# Refining a minibinder against a Floricoccus GntR family regulator

The target was a GntR family transcriptional regulator from Floricoccus, possibly just one domain of it.

Target sequence: MEFTKNSPIYQQIMEYIKHDIVAGKLEKDEKIPSVRELAVELSVNPNTVQHALSELERENILKSKRGLGRFVTDDEGIIKNMKKEEVKDLVENFTKTIKSLGFDLEETTSLVEEYFKGE

Starting binder: SSSKERIEKLKQLLKDLQDLYNYYKKQAKEKGPTPDIMAILALIAAMMAIVKKLIAEEEAKLQ

This is the structural model for those sequences.
């Protein structure tokens, strides 16, 4: 995994794990690697990994099972919402970027419509 | 921003979209496609097509 300088490393670790859940690489109720294992895999400080995992627990995306480690939530509603948020974030980031470059959103919308009509 | 600067930023956006598309495509092949992943792939493909058209239009302004 390559990290950017645009955001804190722990947030990038959170997004990495969220993407794996959305993509189905990490399934509901699946045990995730330990803090130590993730720190080795990602070449990051274990404290940074611990921070990311604690934040994902606060968001109810991960759950701790005492003595067994951390697991992906088994709440289908949370996972379904994560997939909807991924779509929303993709659209928002794309639109913001296109607008920041000075392109007219209405022209861009017309191109989208032509793309789907011409499938 | 100049047309060259916009083209450069659009090409970076295209690369980021291609990387994300390839990631989800790999997971769909390994785990089996689901409706949710196929919808994400279709959305990214549409975004890439739009970006490619915008790059071509900007490049034509420089000719």

The 63-residue binder met the target with two helices. Helix 1 ran from R6, K9, L10 and L13, against target F94, T97, L101 and F103, to Y23, Y24 and Q27, around target A23. Helix 2 began with a salt bridge from D36 to target K83, then laid mostly nonpolar side chains along target V87, L90, V91, F94, F103, V112 and Y115.

All structures and effects on binding were computed, not measured. Each mutant was built on the best design so far, called the template, and compared with it. Residues belong to the binder unless assigned to the target.

## 1. L54→Y

On a quick look, L54→Y was predicted to help binding. Late in helix 2, leucine had reached only target F103. Tyrosine added target I98 and L111 and hydrogen-bonded to target T108, although L43 lost target V87. The ring probably filled spare hydrophobic space while its hydroxyl found a polar partner. This mutant became the template.

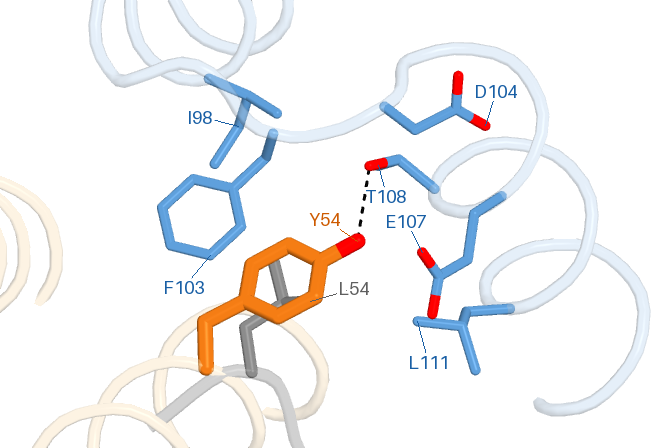
L54→Y near target I98, F103, T108 and L111, with the old side chain gray, the new one orange and target residues blue. Throughout, dashed lines are the polar contacts of just the one model drawn; the text goes by what most predictions agree on, which may be fewer bonds.

## 2. M47→Q

M47→Q stabilized the modelled complex. Methionine, midway along helix 2, had rested against target L90, V91 and F94. Glutamine kept F94 and hydrogen-bonded to the backbone of target L90, while L43 regained target V87. A polar group can suit a greasy surface when it has a partner, which may explain the gain. Q47 joined Y54 in the template.

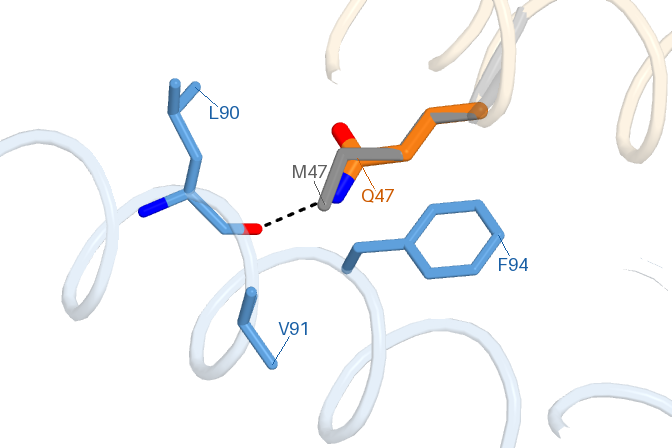
M47→Q beside target L90, V91 and F94.

## 3. Y24→F and Q47→K

With Y24→F and Q47→K, predicted affinity fell sharply, and no reliable binding pose emerged. Phenylalanine lacked the hydroxyl that had linked Y24 to target E86, and lysine replaced the amide at target L90 with a charge near hydrophobic residues. Either could have been responsible, and both were discarded.

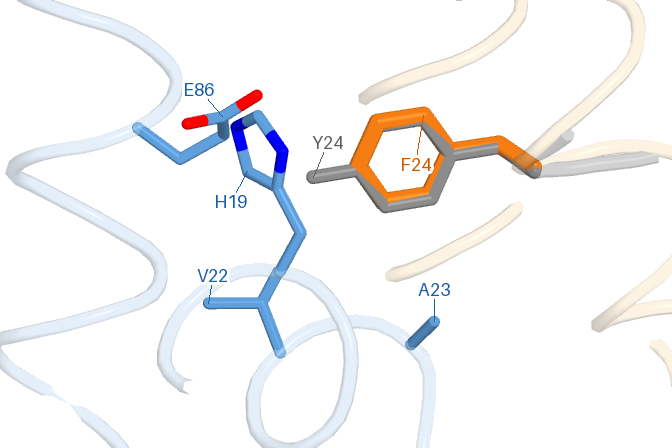
Y24→F, laid onto the template's pose, near target H19, V22, A23 and E86.

## 4. D36→Y and I50→M

Against D36→Y with I50→M, the template was predicted to be much the better binder. Tyrosine touched target V22 and K83 but gave up the salt bridge to the latter. Methionine kept target F94 and L111 while trading V112 for T108. Elsewhere, new packing appeared, but R6 and Y23 lost hydrogen bonds to the target backbone. The lost polar pairings may have mattered, though neither replacement could be blamed individually.

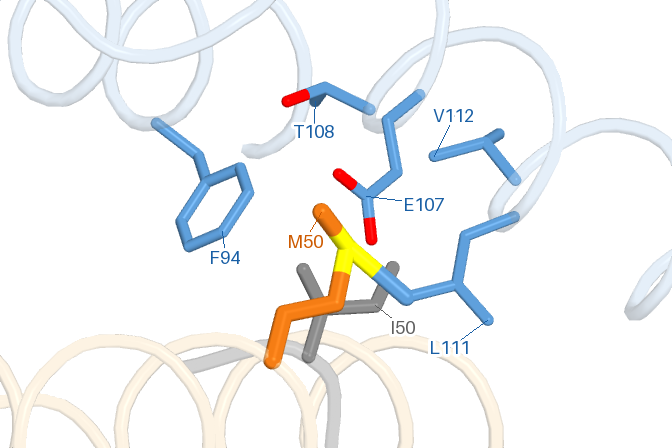
I50→M among target F94, T108, L111 and V112.

## 5. L13→K

L13→K appeared to hurt predicted binding badly. Leucine in helix 1 had leaned on target T97, whereas the lysine mutant could not be placed with confidence. A charge was probably unwelcome so near the target's hydrophobic patch.

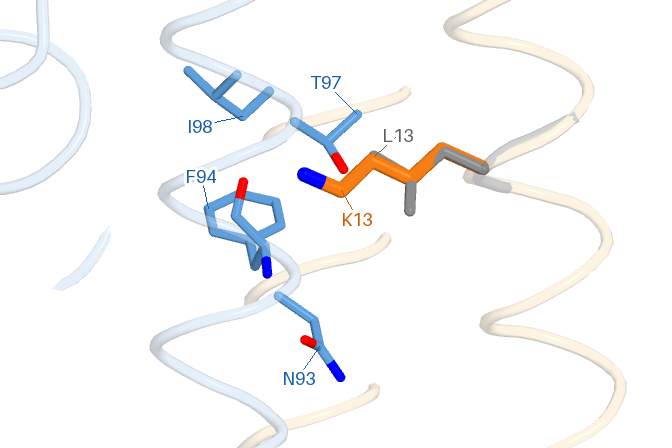
L13→K, laid onto the template's pose, near target F94, T97 and I98.

## 6. R6→K

R6→K left the computed stability of the complex about the same. Near the start of helix 1, lysine preserved arginine's hydrogen bond to the backbone of target L101 but lost target F103. That packing seemed dispensable, and the template kept R6.

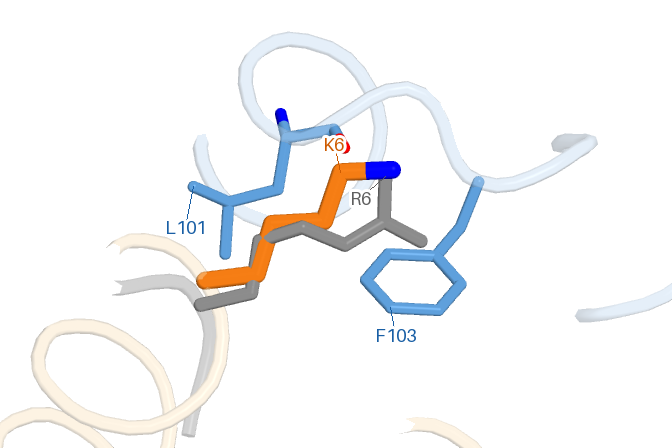
R6→K beside target L101 and F103.

## 7. I44→L

I44→L neither raised nor lowered expected affinity appreciably. Both isomers sat against target L90 from helix 2, suggesting that the position of the branch mattered little. I44 stayed.

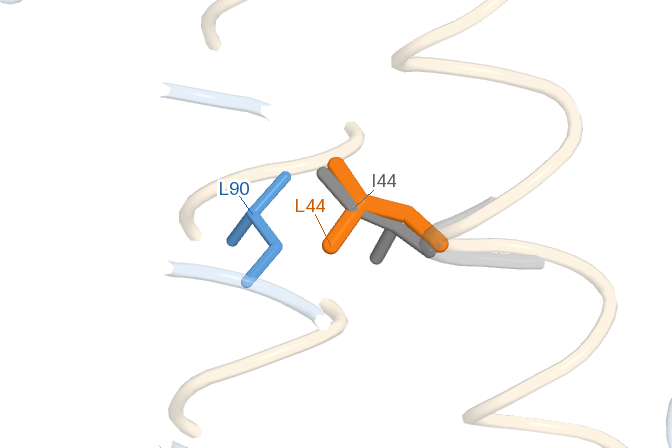
I44→L beside target L90.

## 8. Y54→W

The template was predicted to far outperform Y54→W. Tryptophan retained tyrosine's neighbours and reached target F94, but lost the hydrogen bond to target T108. Y23 also lost its bond to the backbone of target D20, and A46 left target F116. The larger ring may have nudged the binder out of position, a reminder that touching more residues need not mean fitting better.

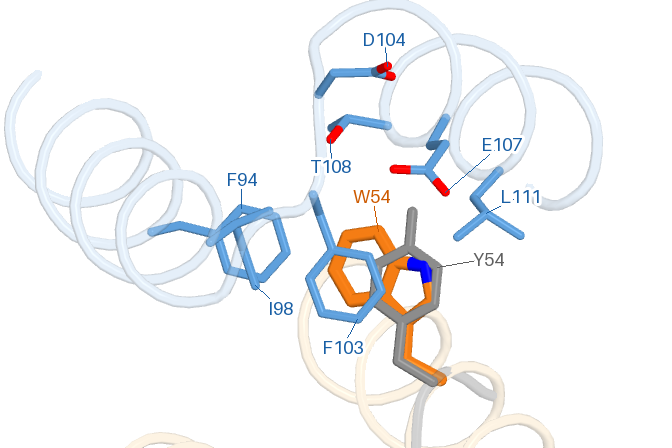
Y54→W among target F94, I98, F103, T108 and L111.

## 9. R6→A

R6→A looked neutral for predicted binding. Alanine only grazed target L101, giving up both the backbone hydrogen bond and target F103. Together with the lysine mutant, this suggested that position 6 contributed little. The template was unchanged.

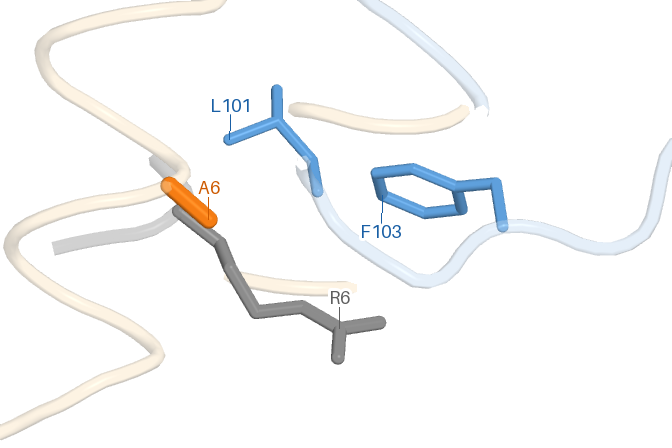
R6→A near target L101 and F103.

## 10. K31→L and A45→F

K31→L with A45→F left the modelled complex about as stable as before. At the end of helix 1, leucine lay against the target's loop residues G24 and K25, as lysine had. In helix 2, phenylalanine turned a faint contact with target Y115 into proper packing, while Q27 lost target K25. The extra nonpolar surface brought no net benefit, and neither replacement was kept.

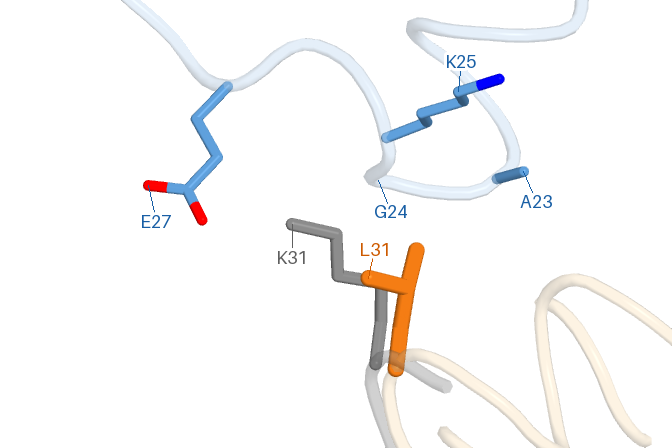
K31→L near target G24, K25 and E27.

## 11. Y23→N and Y54→W

Y23→N with Y54→W greatly lowered predicted affinity. Y23 had covered target H19 and A23 and hydrogen-bonded to target D20, but the shorter asparagine merely brushed H19. Tryptophan again missed the bond to target T108. Because W54 alone had already been costly, asparagine's share remained unknown.

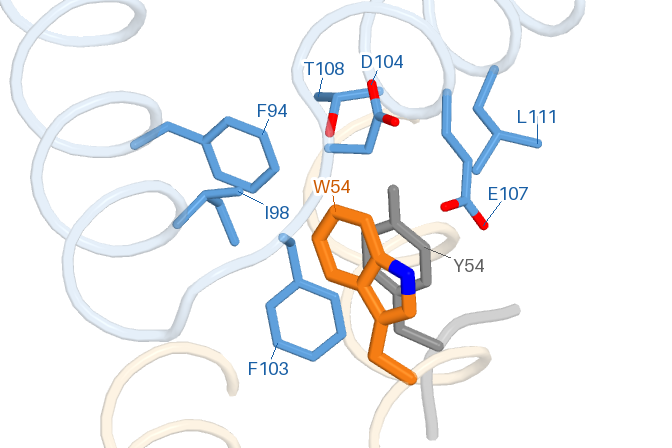
Y54→W near target F94, I98, F103 and T108.

## 12. I40→A

I40→A was expected to bind far less well than the template, and gave no trustworthy pose. Isoleucine in helix 2 had only skimmed target V22, E86, V87 and L90, so its contacts did not explain the size of the loss. It may have filled space between them or supported the binder's own fold.

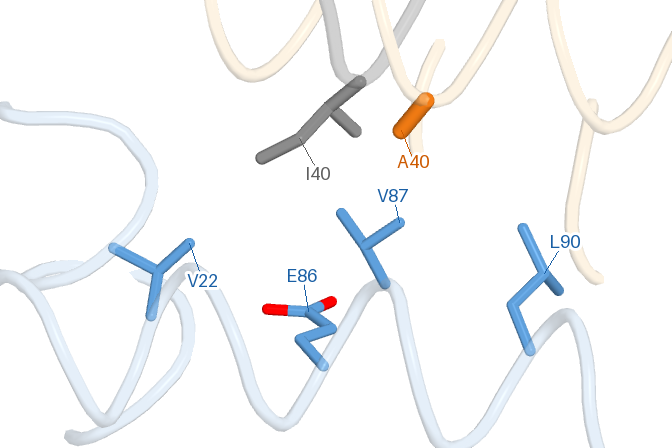
I40→A near target V22, E86, V87 and L90.

## 13. Q27→V

Q27→V seemed to make little difference to predicted binding. Valine met target A23 and K25 just as glutamine had, so the amide appeared unnecessary at this part of helix 1. The mutant did not displace the template.

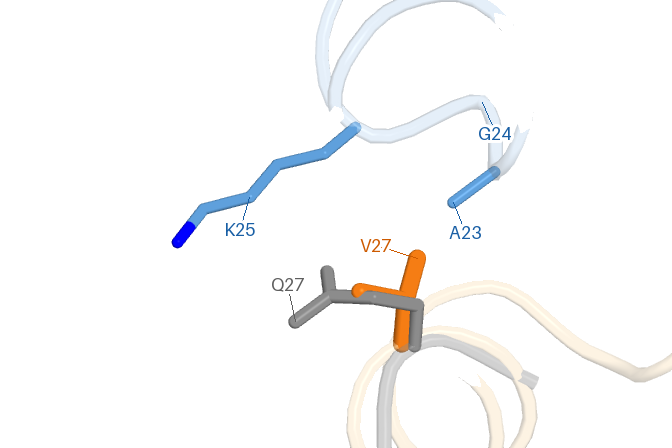
Q27→V beside target A23, G24 and K25.

## 14. L10→Y

L10→Y strongly destabilized the computed complex, leaving its arrangement uncertain. Leucine in helix 1 had nestled against target L101 and F103. A rigid ring with a polar tip may not have fitted that space.

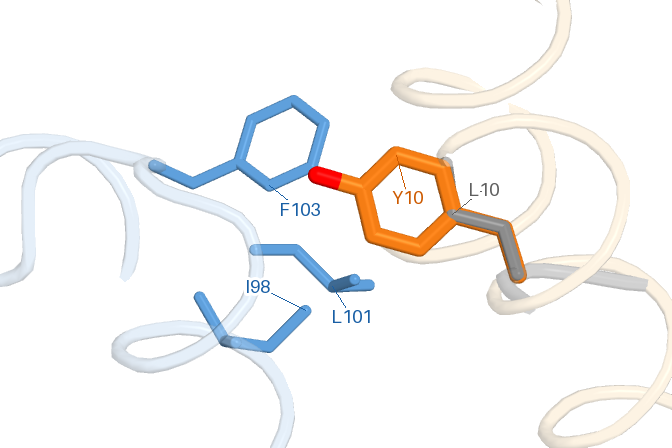
L10→Y, laid onto the template's pose, near target I98, L101 and F103.

## 15. L10→V

L10→V lowered expected affinity steeply, again without a dependable pose. Valine is shorter and less favorable in helices, and may have fallen short of target L101 and F103. With both a larger and a smaller residue faring poorly, the site seemed to need leucine's particular shape.

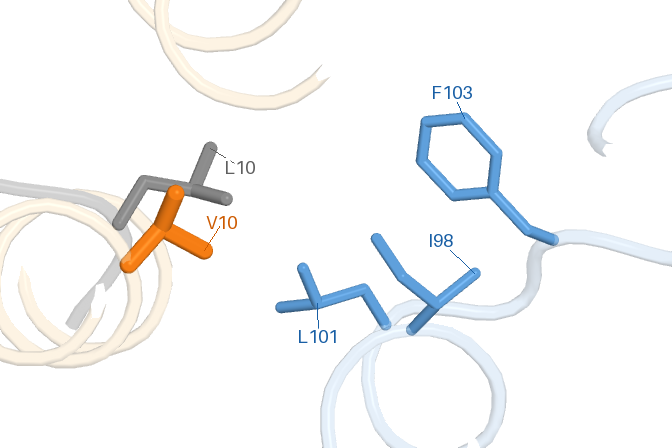
L10→V near target I98, L101 and F103.

## 16. K9→R

K9→R was predicted to match the template. Arginine kept lysine's contact with target L101 and added a hydrogen bond to target S100, while R6 lost its bond to the target backbone. Such bonds at an interface's edge compete with water and often add little. K9 stayed.

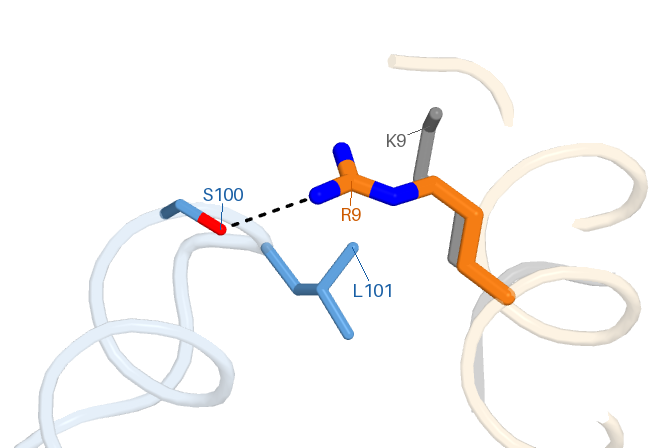
K9→R beside target S100 and L101.

## 17. Y23→F and Q27→V

Y23→F with Q27→V was predicted to help binding. Phenylalanine gave up the hydrogen bonds to target D20 and instead lay against target H19, D20 and A23. Valine kept target A23 and K25. Since V27 alone had been neutral, the gain probably came from F23, by itself or in concert with valine. The hydroxyl's bonds may not have repaid the cost of shedding water. Both replacements entered the template.

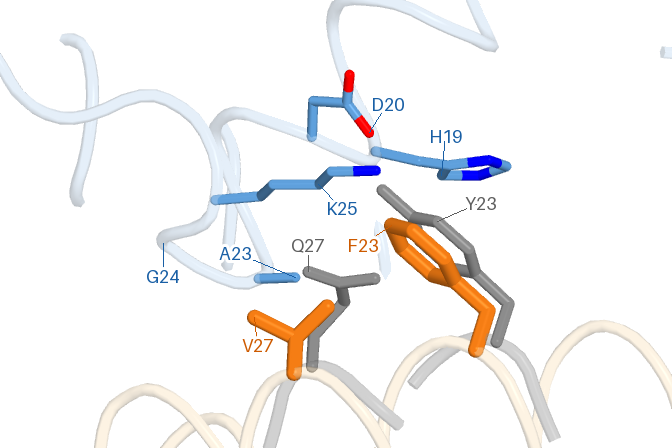
Y23→F and Q27→V near target H19, D20, A23 and K25.

## 18. D16→E

D16→E left the modelled complex essentially unchanged. Neither acidic side chain in helix 1 made steady contact with the target, so the extra length probably had nothing to act on. D16 stayed.

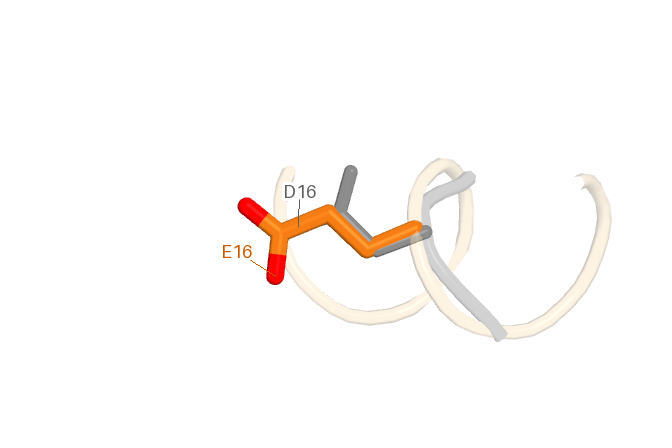
D16→E, with no target residue close enough to be drawn.

## The final design

The best design was mutant 17, carrying Y23→F, Q27→V, M47→Q and L54→Y. It was predicted to bind far better than the start, with a confidently modelled interface.

Final binder: SSSKERIEKLKQLLKDLQDLYNFYKKVAKEKGPTPDIMAILALIAAQMAIVKKYIAEEEAKLQ

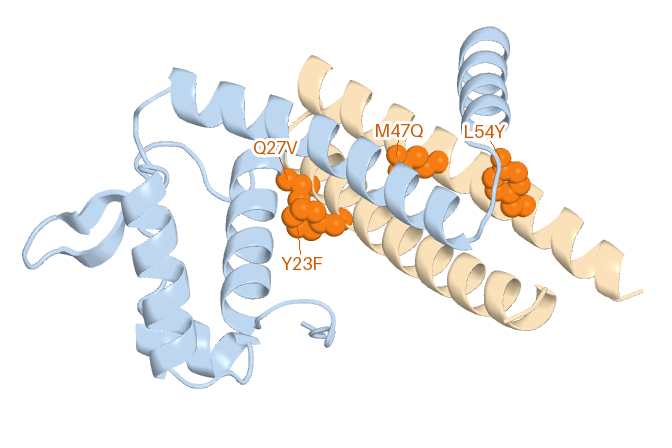
The final complex, with the target pale blue, the binder pale orange and side chains that differ from the start as orange spheres.

## What this target wants

The predictions favored close-fitting nonpolar side chains along the target's hydrophobic surface: leucine at binder positions 10 and 13, and isoleucine at 40. They favored polar groups there when these had partners, with Y54 bonding to target T108 and Q47 to the backbone of target L90. Near target H19 and A23, they preferred phenylalanine at 23, tested alongside valine at 27.

Y24, D36 and I50 were changed only in pairs that fared poorly, so keeping them was the cautious choice. Positions 6, 9, 16, 27 and 44, and 31 and 45 together, tolerated the replacements tried. The predictions argued against resizing L10, putting lysine at 13, trimming I40 to alanine, or enlarging Y54 to tryptophan.